# Notebook: antibody Fv against a mycobacterial serine/threonine protein kinase

The target is a serine/threonine protein kinase from Mycobacteriales; the sequence may be one domain of it.

Target sequence: MPSPSAVPPPPDTDHHIPADADRQGFLSYPGARCNYTNPAVVIARTADSALVICETGVGRFYYRGVGLQNGLSVEIDDPVQSGASFIATNNGVQYSVSPRALLITQGSSVLSNEPMLEYWSG

Starting antibody Fv: VH: QVQLVQSGAEVKKPGSSVKVSCKASGGSLSQYALSWVRQAPGQGLEWMGGINLYWNITNYAQKFQGRVTITADESTSTAYMELSSLRSEDTAVYYCARMLESENHPHDEIDVWGQGTLVTVSS VL: AIRMTQSPSSVSASVGDRVTITCRASQGTKNDIAWYQQKPGRAPKLLISTADTLHSGVPSRFSGGGSGRGFTLTISSLQLEDFATYYCQQIKDTEPTFGQGTKVEIK

The two are predicted to dock like this:
């Protein structure tokens, strides 16, 4: 597994938002930023993806993510929170966000398993 | 009903700064976003920035990034907008407003505008 | 930021006319569009939220439509008090931008 560092840093749970982000998400990735004044409750990056979990003014969540190589973005309403994880589902495809990874599945098939390089939660 | 009362008109020289206040009366600055919108004479509306006090989130229009600072003092129910490095094209009426967010909010708590503050920048 | 483009920039109309104003977004906004009315020397007033929902107290002759990138504001039978400038605004992203405005004038 090629990595510039031997061990990825642990997930940042000490309120240290990634240096290239603010409370609403990544400054350089519009597809990984929350809408209007909705705060991010998760800000996370893998080698291939940047993403946020956002909270609305009425307490509902949504997922926004962008592929770092192709720039394609997705917004998914109402991910389900399960412990420290959020699960967003779009047309049978699940995006499971945890402190350890972004796991993308369809049924029993694993489409992608992307270890977190940075993870912040509020 | 909440009312937004702004500070009075100002005349400024190019290169200086202006700080406009916006005080909520009949209520407090709440969990709703407060925006700053300006309008130059004969021109359209231009969103400058906003603050959500509940989440302590401040956003700025890219055009004004680096020149505008929006703050609030919850204890006095007053928000402030400071615009630096003023130019003649900054001559405008500056509004504070409690505007609609992307989610539903009680209708009686949105679409509340201050009276506007004329800032004139002349050399 | 998402750029909003209104058309027409102005329209001359008579009382009783149907007036339609369009607004196009440079990117998809779902239905997170608001419409405002502004009279000279006054602050704007919200007319329409979420593309098609009338704000409280707005007459039913106003209606909104569209989704994604293309939106309309329609005044079904123009009244004297409707001569004003109208603005669309997207409220989806962190920079909620306005269109440049449409002035509705007496013919």
């Amino acid at each position: 597994m090629p990595s510039p560092s031997a061990v990825p840093p642990p997930p940042d749970t000490d309120h240290h938002i990634p240096a290239d982000a603010d409370r609403q998400g990544f400054l350089s990735y519009p597809g990984a930023r929350c809408n209007y004044t909705n705060p991010a409750v998760v800000i996370a990056r893998t080698a291939d993806s940047a993403l946020v979990i956002c909270e609305t003014g009425v307490g509902r969540f949504y997922y926004r993510g962008v592929g770092l190589q192709n720039g394609l973005s997705v917004e998914i309403d109402d991910p389900v929170q399960s412990g420290a994880s959020f699960i967003a589902t779009n047309n049978g495809v699940q995006y499971s966000v945890s402190p350890r990874a972004l796991l993308i599945t369809q049924g029993s098939s694993v489409l992608s398993n992307e270890p977190m390089l940075e993870y912040w939660s509020g | 009903q909440v009312q937004l009362v702004q500070s009075g008109a100002e005349v400024k020289k190019p290169g200086s700064s202006v700080k406009v206040s916006c005080k909520a009366s009949g209520g407090s600055l709440s969990q709703y976003a407060l925006s700053w919108v300006r309008q130059a004479p004969g021109q359209g509306l231009e969103w400058m920035g906003g603050i959500n006090l509940y989440w302590n989130i401040t956003n700025y229009a890219q055009k004004f990034q680096g020149r505008v600072t929006i703050t609030a003092d919850e204890s006095t129910s007053t928000a402030y907008m400071e615009l630096s490095s003023l130019r003649s094209e900054d001559t405008a009426v500056y509004y504070c407003a409690r505007m609609l967010e992307s989610e539903n909010h009680p209708h009686d708590e949105i679409d509340v505008w201050g009276q506007g503050t004329l800032v004139t920048v002349s050399s | 930021a998402i750029r909003m483009t209104q058309s027409p920039s102005s329209v001359s109309a008579s009382v009783g006319d149907r007036v339609t104003i369009t607004c196009r977004a440079s990117q998809g906004t779902k239905n997170d569009i608001a419409w405002y009315q502004q009279k000279p020397g006054r602050a704007p007033k919200l007319l329409i939220s979420t593309a098609d929902t009338l704000h409280s107290g707005v007459p039913s002759r106003f209606s909104g439509g569209g989704s994604g990138r293309g939106f309309t504001l329609t005044i079904s039978s123009l009244q004297l008090e409707d001569f004003a400038t109208y603005y669309c605004q997207q409220i989806k992203d962190t920079e909620p931008t306005f269109g440049q405005g449409t002035k509705v004038e007496i013919k």

The structures and the effects on binding below were all computed by a prediction model, so they are plausible guesses and not measurements. H: and L: mark the binder's heavy and light chains, each numbered sequentially; residues without a prefix belong to the target.

## CDR-H2 and CDR-H3 over T37 and T56

Trial 1 combined H:N52P/H:N59Y/H:N104S. In CDR-H2, H:N52 hydrogen-bonded to T37 and lay against it, while H:N59 hydrogen-bonded to Q24 and to the backbone of Y36. H:N104, in CDR-H3, only grazed V58. The triple mutant was far inferior by the score, and the starting design stayed as the template. The model did not settle on a placement for the variant, so its new contacts cannot be read. Losing the amide side chains of H:N52 and H:N59 may have cost hydrogen bonds, but the trial does not separate the three mutations.

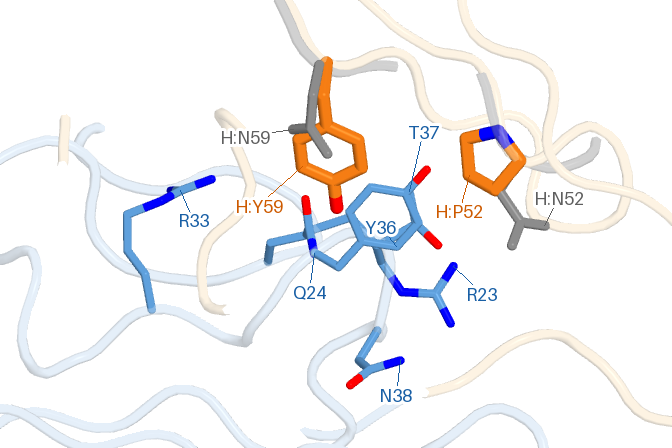
H:N52P and H:N59Y laid onto the earlier design's pose, with R23, Q24, R33, Y36, T37 and N38; old side chains are gray, new ones orange and target residues blue. Here and below, any dashes link polar atoms that lie close in one sampled model; the text counts only contacts that most of the models share.

Trial 2 tested H:Y54R, also in CDR-H2, where the tyrosine had no lasting contact with the target. The mutation was predicted to be neutral, and the template was kept. H:R54 found no partner either, and H:E103 lost its contact with T56. A side chain that touches nothing before or after the change probably has little direct influence.

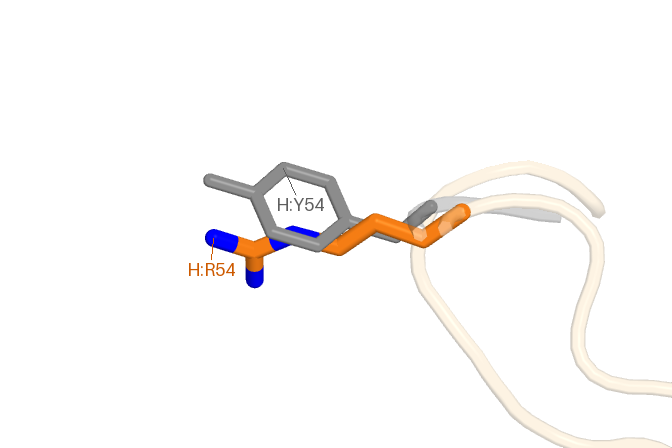
H:Y54R, with no target residue close enough to be drawn.

## CDR-H3 and CDR-L3 around Y36

Trial 3 joined H:E103V/L:D93Y/L:T94H. H:E103 rested on T56, L:D93 paired backbone to backbone with Y36, and L:T94 lightly touched Q24, C34, N35 and Y36. By the score the variant was about level with the template, which did not change. The pose shifted: H:V103 now lay against R60, L:Y93 only skimmed N35, and L:H94 rested on N35 and took up backbone pairing with Y36. L:K92 gained a salt bridge with D77 and moved away from the like charge of R64. Gains and losses may have offset each other.

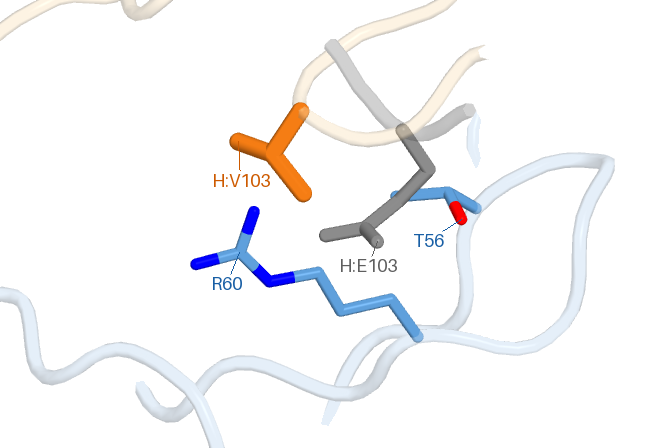
H:E103V, with the old binder laid onto the new pose, beside T56 and R60.

Trial 4 paired H:N59Y/H:E103Y. As before, H:N59 hydrogen-bonded to Q24 and the Y36 backbone, and H:E103 lay on T56. This pair was predicted to impair binding severely, so the template stood. Again the model gave no dependable placement. Tyrosine is bulkier than asparagine and lacks its amide, which may explain part of the loss at H:59, though H:E103Y could have contributed.

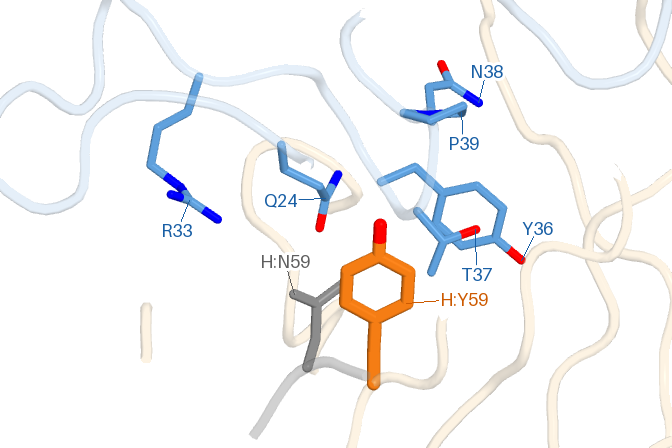
H:N59Y beside Q24, R33, Y36, T37, N38 and P39.

Trial 5 brought together H:S35V/H:I57M/H:N59P. H:S35, in CDR-H1, came near Y36; H:I57 lay across R23, Q24, T37 and P39; H:N59 held its two hydrogen bonds. The variant ranked worse, and the template was retained. With no reliable pose, the new contacts are unknown. Proline cannot replace asparagine's side-chain hydrogen bonds, a possible reason, but the other two mutations may share the blame.

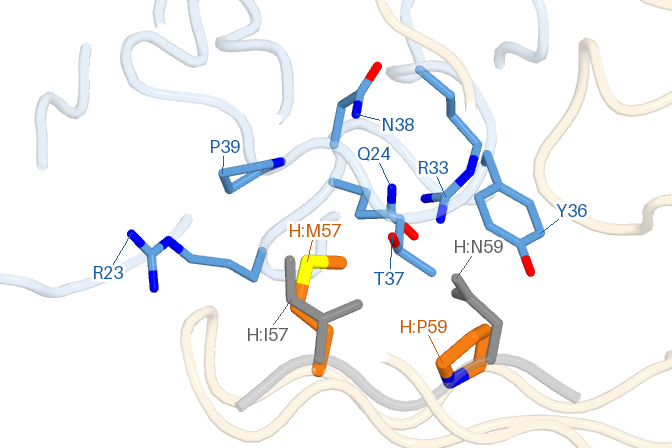
H:I57M and H:N59P laid onto the earlier design's pose, with R23, Q24, R33, Y36, T37, N38 and P39.

Trial 6 made H:P106A/H:H107I/L:D93N. The two CDR-H3 residues had no lasting target contact, while L:D93 paired through its backbone with Y36. Together the mutations were predicted to improve binding, and this variant became the template. H:A106 and H:I107 still touched nothing, and L:N93 only brushed N35. As the pose shifted, H:E101 hydrogen-bonded to the backbone of G57, H:N59 also came to rest on Y36, H:Y54 reached V7, and L:K92 moved away from R64. Removing a negative charge near acidic E75 may have helped, but the gain belongs to the set.

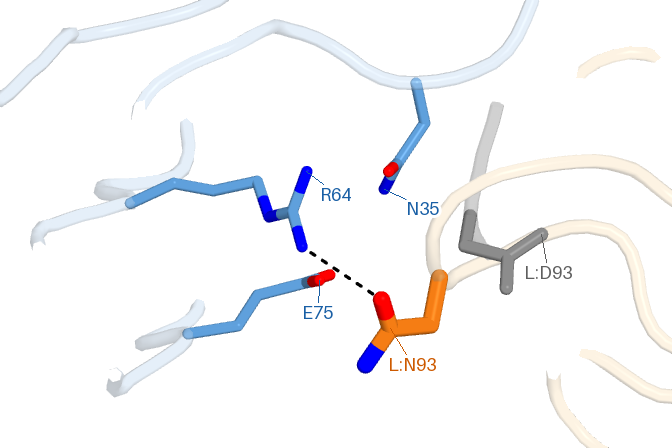
L:D93N, with the old binder laid onto the new pose, beside N35, R64 and E75.

Trial 7 applied H:S102A/H:E109A/L:N93I to the new template. H:S102 lay on T56, H:E109 had no steady partner, and L:N93 lightly touched N35. The result was inferior by the score, and the template held. H:A102 lost T56, H:A109 remained without contact, and L:I93 merely grazed N35 and E75. H:M99 and L:I91 moved onto Y36, but H:E101 left it, and H:Y54 and H:W55 left V7 and P10. A greasy isoleucine may suit polar N35 and charged E75 poorly; the trial cannot isolate that effect.

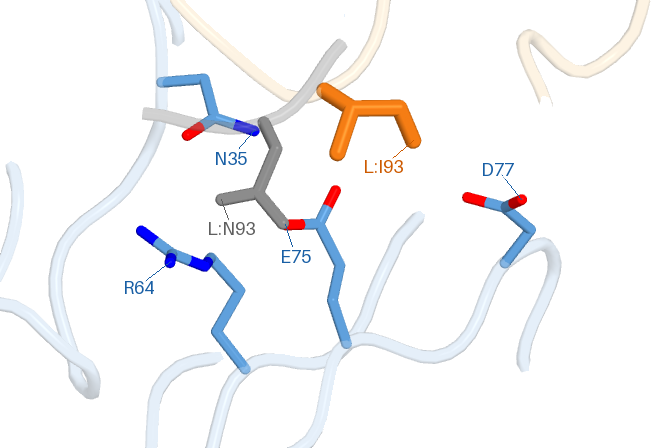
L:N93I beside N35, R64, E75 and D77.

## CDR-H1 and the acidic side of CDR-H3

Trial 8 tried H:S30I/H:S102E. H:S30, in CDR-H1, had no steady target contact, and H:S102 rested on T56. The pair was predicted to be neutral, leaving the template in place. H:I30 stayed clear of the target. H:E102 kept T56 but sat near E75, which has the same charge, and H:Y54 lost V7. Any repulsion from E75 was perhaps weak or offset elsewhere.

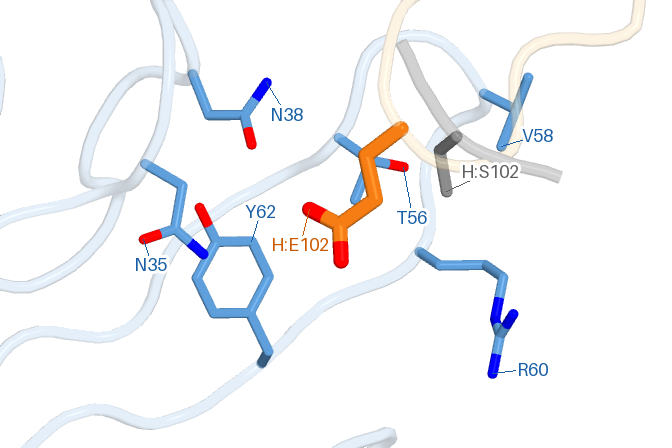
H:S102E beside N35, N38, T56, V58, R60 and Y62.

Trial 9 reversed a charge with H:E101K. In the template, H:E101 lay against Y36 and hydrogen-bonded to the backbone of G57. The mutation was predicted to be deleterious, and the template was not replaced. H:K101 only skimmed G57. H:A33 lost Y36, and H:Y54 lost V7 and P10. The light chain gained contacts, with L:K30 forming a salt bridge to D78 and L:N93 reaching N35 and Y62. These apparently did not make up for the lost contacts of H:E101.

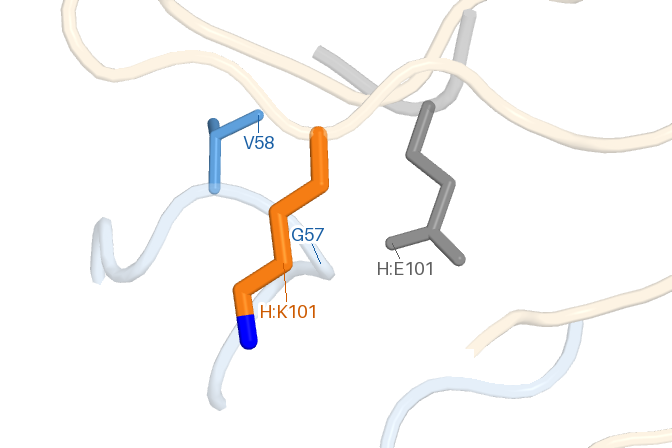
H:E101K, with the old binder laid onto the new pose, beside G57 and V58.

Trial 10 returned to CDR-H1 with H:S30G, at a position still without a steady partner. It ranked about the same, so the template remained. H:G30 touched nothing lasting. Elsewhere, H:E103 lost a salt bridge with R60 and came near the like charge of D77, while H:Y54 left P10. Those changes look unfavorable, and the contacts do not explain why the score held steady.

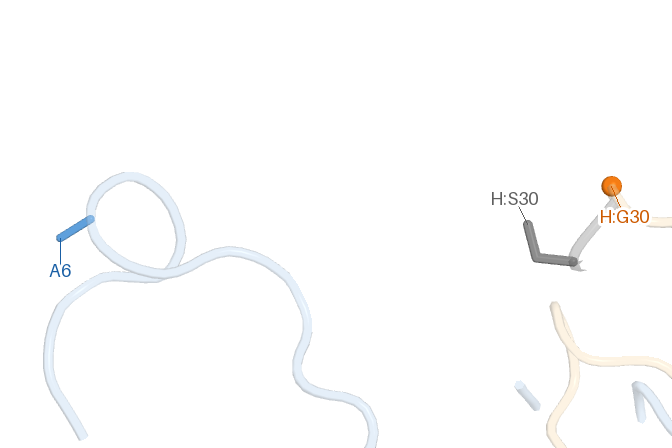
H:S30G beside A6.

## CDR-H2 and the base of CDR-H3

Trial 11 put a side chain where there had been none: H:G50I, at the start of CDR-H2. H:G50 had only lightly touched T37. The mutation was far superior by the score, and the variant became the template. H:I50 lay against both Y36 and T37. H:N52 gained a hydrogen bond and close contact with T37, and H:W55 gained E55, although H:A33, H:S35 and H:W47 gave up contacts with Y36. The added nonpolar surface against Y36 probably contributed to the predicted gain.

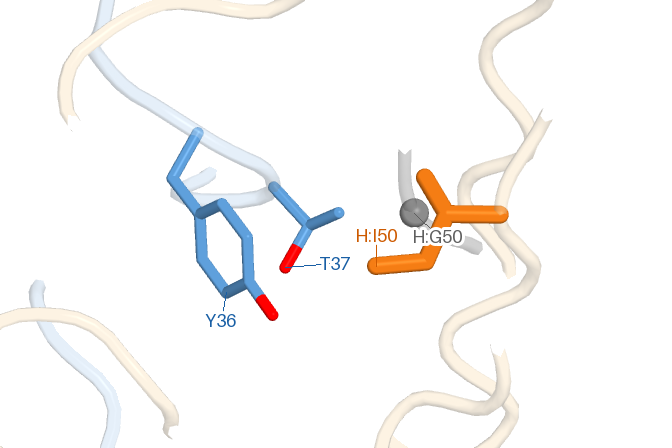
H:G50I beside Y36 and T37.

Trial 12 did the reverse in CDR-H3, trimming a side chain with H:L100G. H:L100 made only slight contact with Y36. Even so, the variant ranked worse, and the template was unchanged. H:G100 had no steady contact; H:W55 lost E55, and L:K92 lost both N35 and its backbone pairing with Y36. Leucine's bulk may help support the surrounding loops, more than its own light contact suggests.

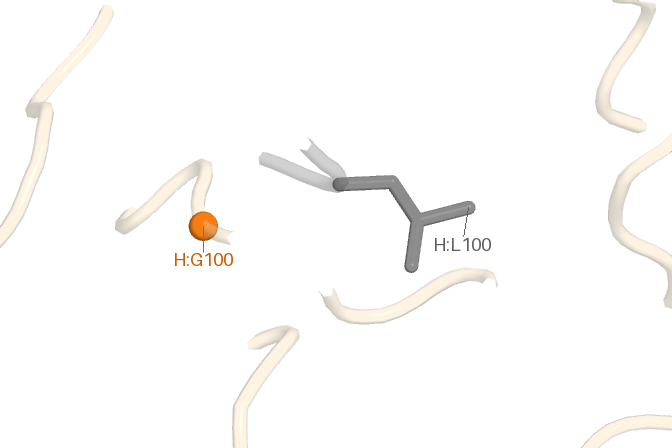
H:L100G, with the old binder laid onto the new pose; no target residue is close enough to be drawn.

Trial 13 coupled H:Q31R/H:W55F. H:Q31, in CDR-H1, had no steady contact, and H:W55 lay on P39 and E55. Binding was predicted to improve, and this variant took over as the template. H:R31 still had no partner, whereas H:F55 touched P39, E55, T56 and G57 and its backbone hydrogen-bonded to R23. Phenylalanine keeps an aromatic, nonpolar face for P39, which may be why the swap was accepted, but H:Q31R was not tested apart from it.

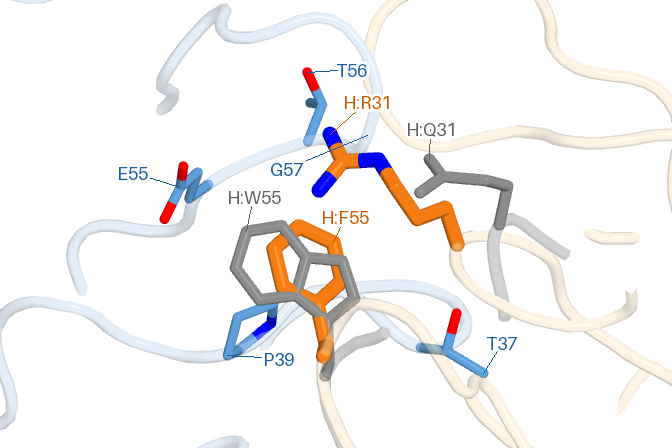
H:Q31R and H:W55F beside T37, P39, E55, T56 and G57.

Trial 14 changed H:I57Q. The isoleucine spanned R23, Q24, T37 and P39. Its replacement was predicted to be strongly deleterious, and the template was kept. H:Q57 hydrogen-bonded to D22 and to the backbone of R23, and lay against D22. The new polar contacts apparently could not repay the loss of isoleucine's broad nonpolar contact.

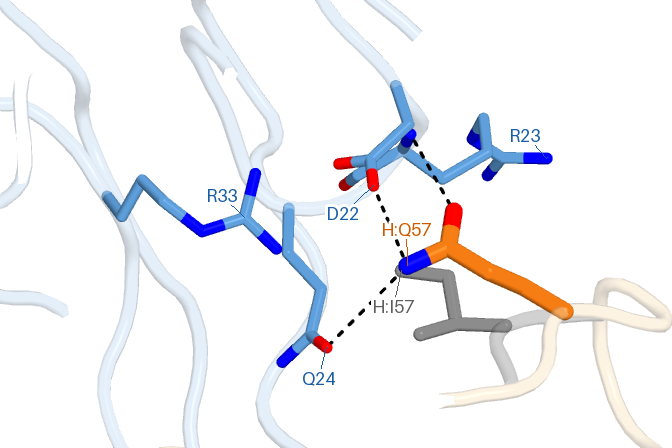
H:I57Q, with the old binder laid onto the new pose, beside D22, R23, Q24 and R33.

Trial 15 tested H:N56S, where the asparagine's backbone hydrogen-bonded to R23. The change was predicted to be neutral, and the template stayed. H:S56 kept the same bond, which fits a contact made by the backbone and not by the side chain.

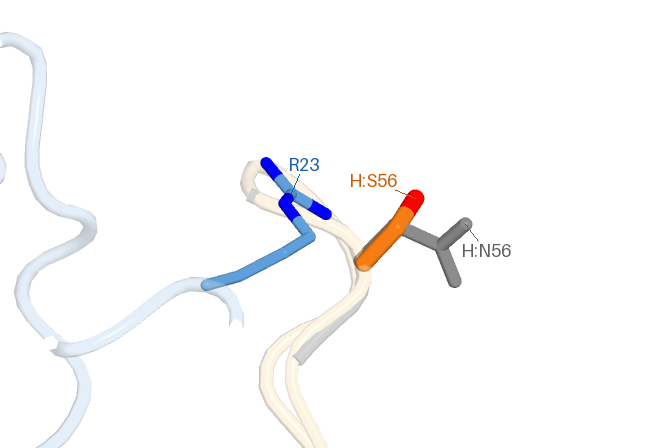
H:N56S beside R23.

## The best design and what this target wants

The best design was the variant from trial 13, carrying H:Q31R/G50I/W55F/P106A/H107I and L:D93N. It ranked far better than the starting design.

Best design: VH: QVQLVQSGAEVKKPGSSVKVSCKASGGSLSRYALSWVRQAPGQGLEWMGIINLYFNITNYAQKFQGRVTITADESTSTAYMELSSLRSEDTAVYYCARMLESENHAIDEIDVWGQGTLVTVSS VL: AIRMTQSPSSVSASVGDRVTITCRASQGTKNDIAWYQQKPGRAPKLLISTADTLHSGVPSRFSGGGSGRGFTLTISSLQLEDFATYYCQQIKNTEPTFGQGTKVEIK

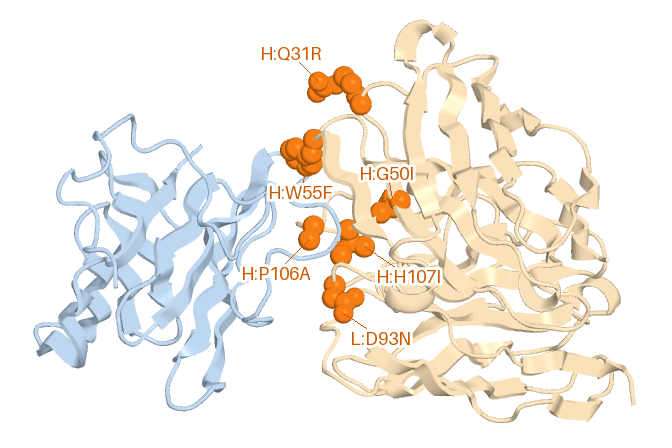
The whole complex, target pale blue and binder pale orange, with side chains that differ from the start as orange spheres.

The predictions favor a CDR-H2 that covers Y36, T37 and P39 with nonpolar side chains. Position H:50 wants a branched aliphatic residue such as isoleucine in place of glycine. H:57 should also stay isoleucine: glutamine alone was strongly unfavorable, and methionine appeared only in a losing set. An aromatic residue suits H:55, with phenylalanine arriving in a favorable pair.

Asparagine is the prudent choice at H:59, where it bonds Q24 and the Y36 backbone. Tyrosine and proline there appeared only in losing combinations, so the warning is strong but not isolated. H:N52, which bonds T37, deserves similar caution.

In CDR-H3, keep leucine at H:100 and avoid lysine at H:101. H:H105, never varied, is modelled hydrogen-bonding to D77. On the light chain, L:K30 and L:K92 set positive charge against E75 and D77, an arrangement worth preserving. Asparagine at L:93 came with a gain and isoleucine with a loss, both in company.

Positions H:30, H:54 and H:56 tolerated the changes tried, so they offer freedom but little expected gain.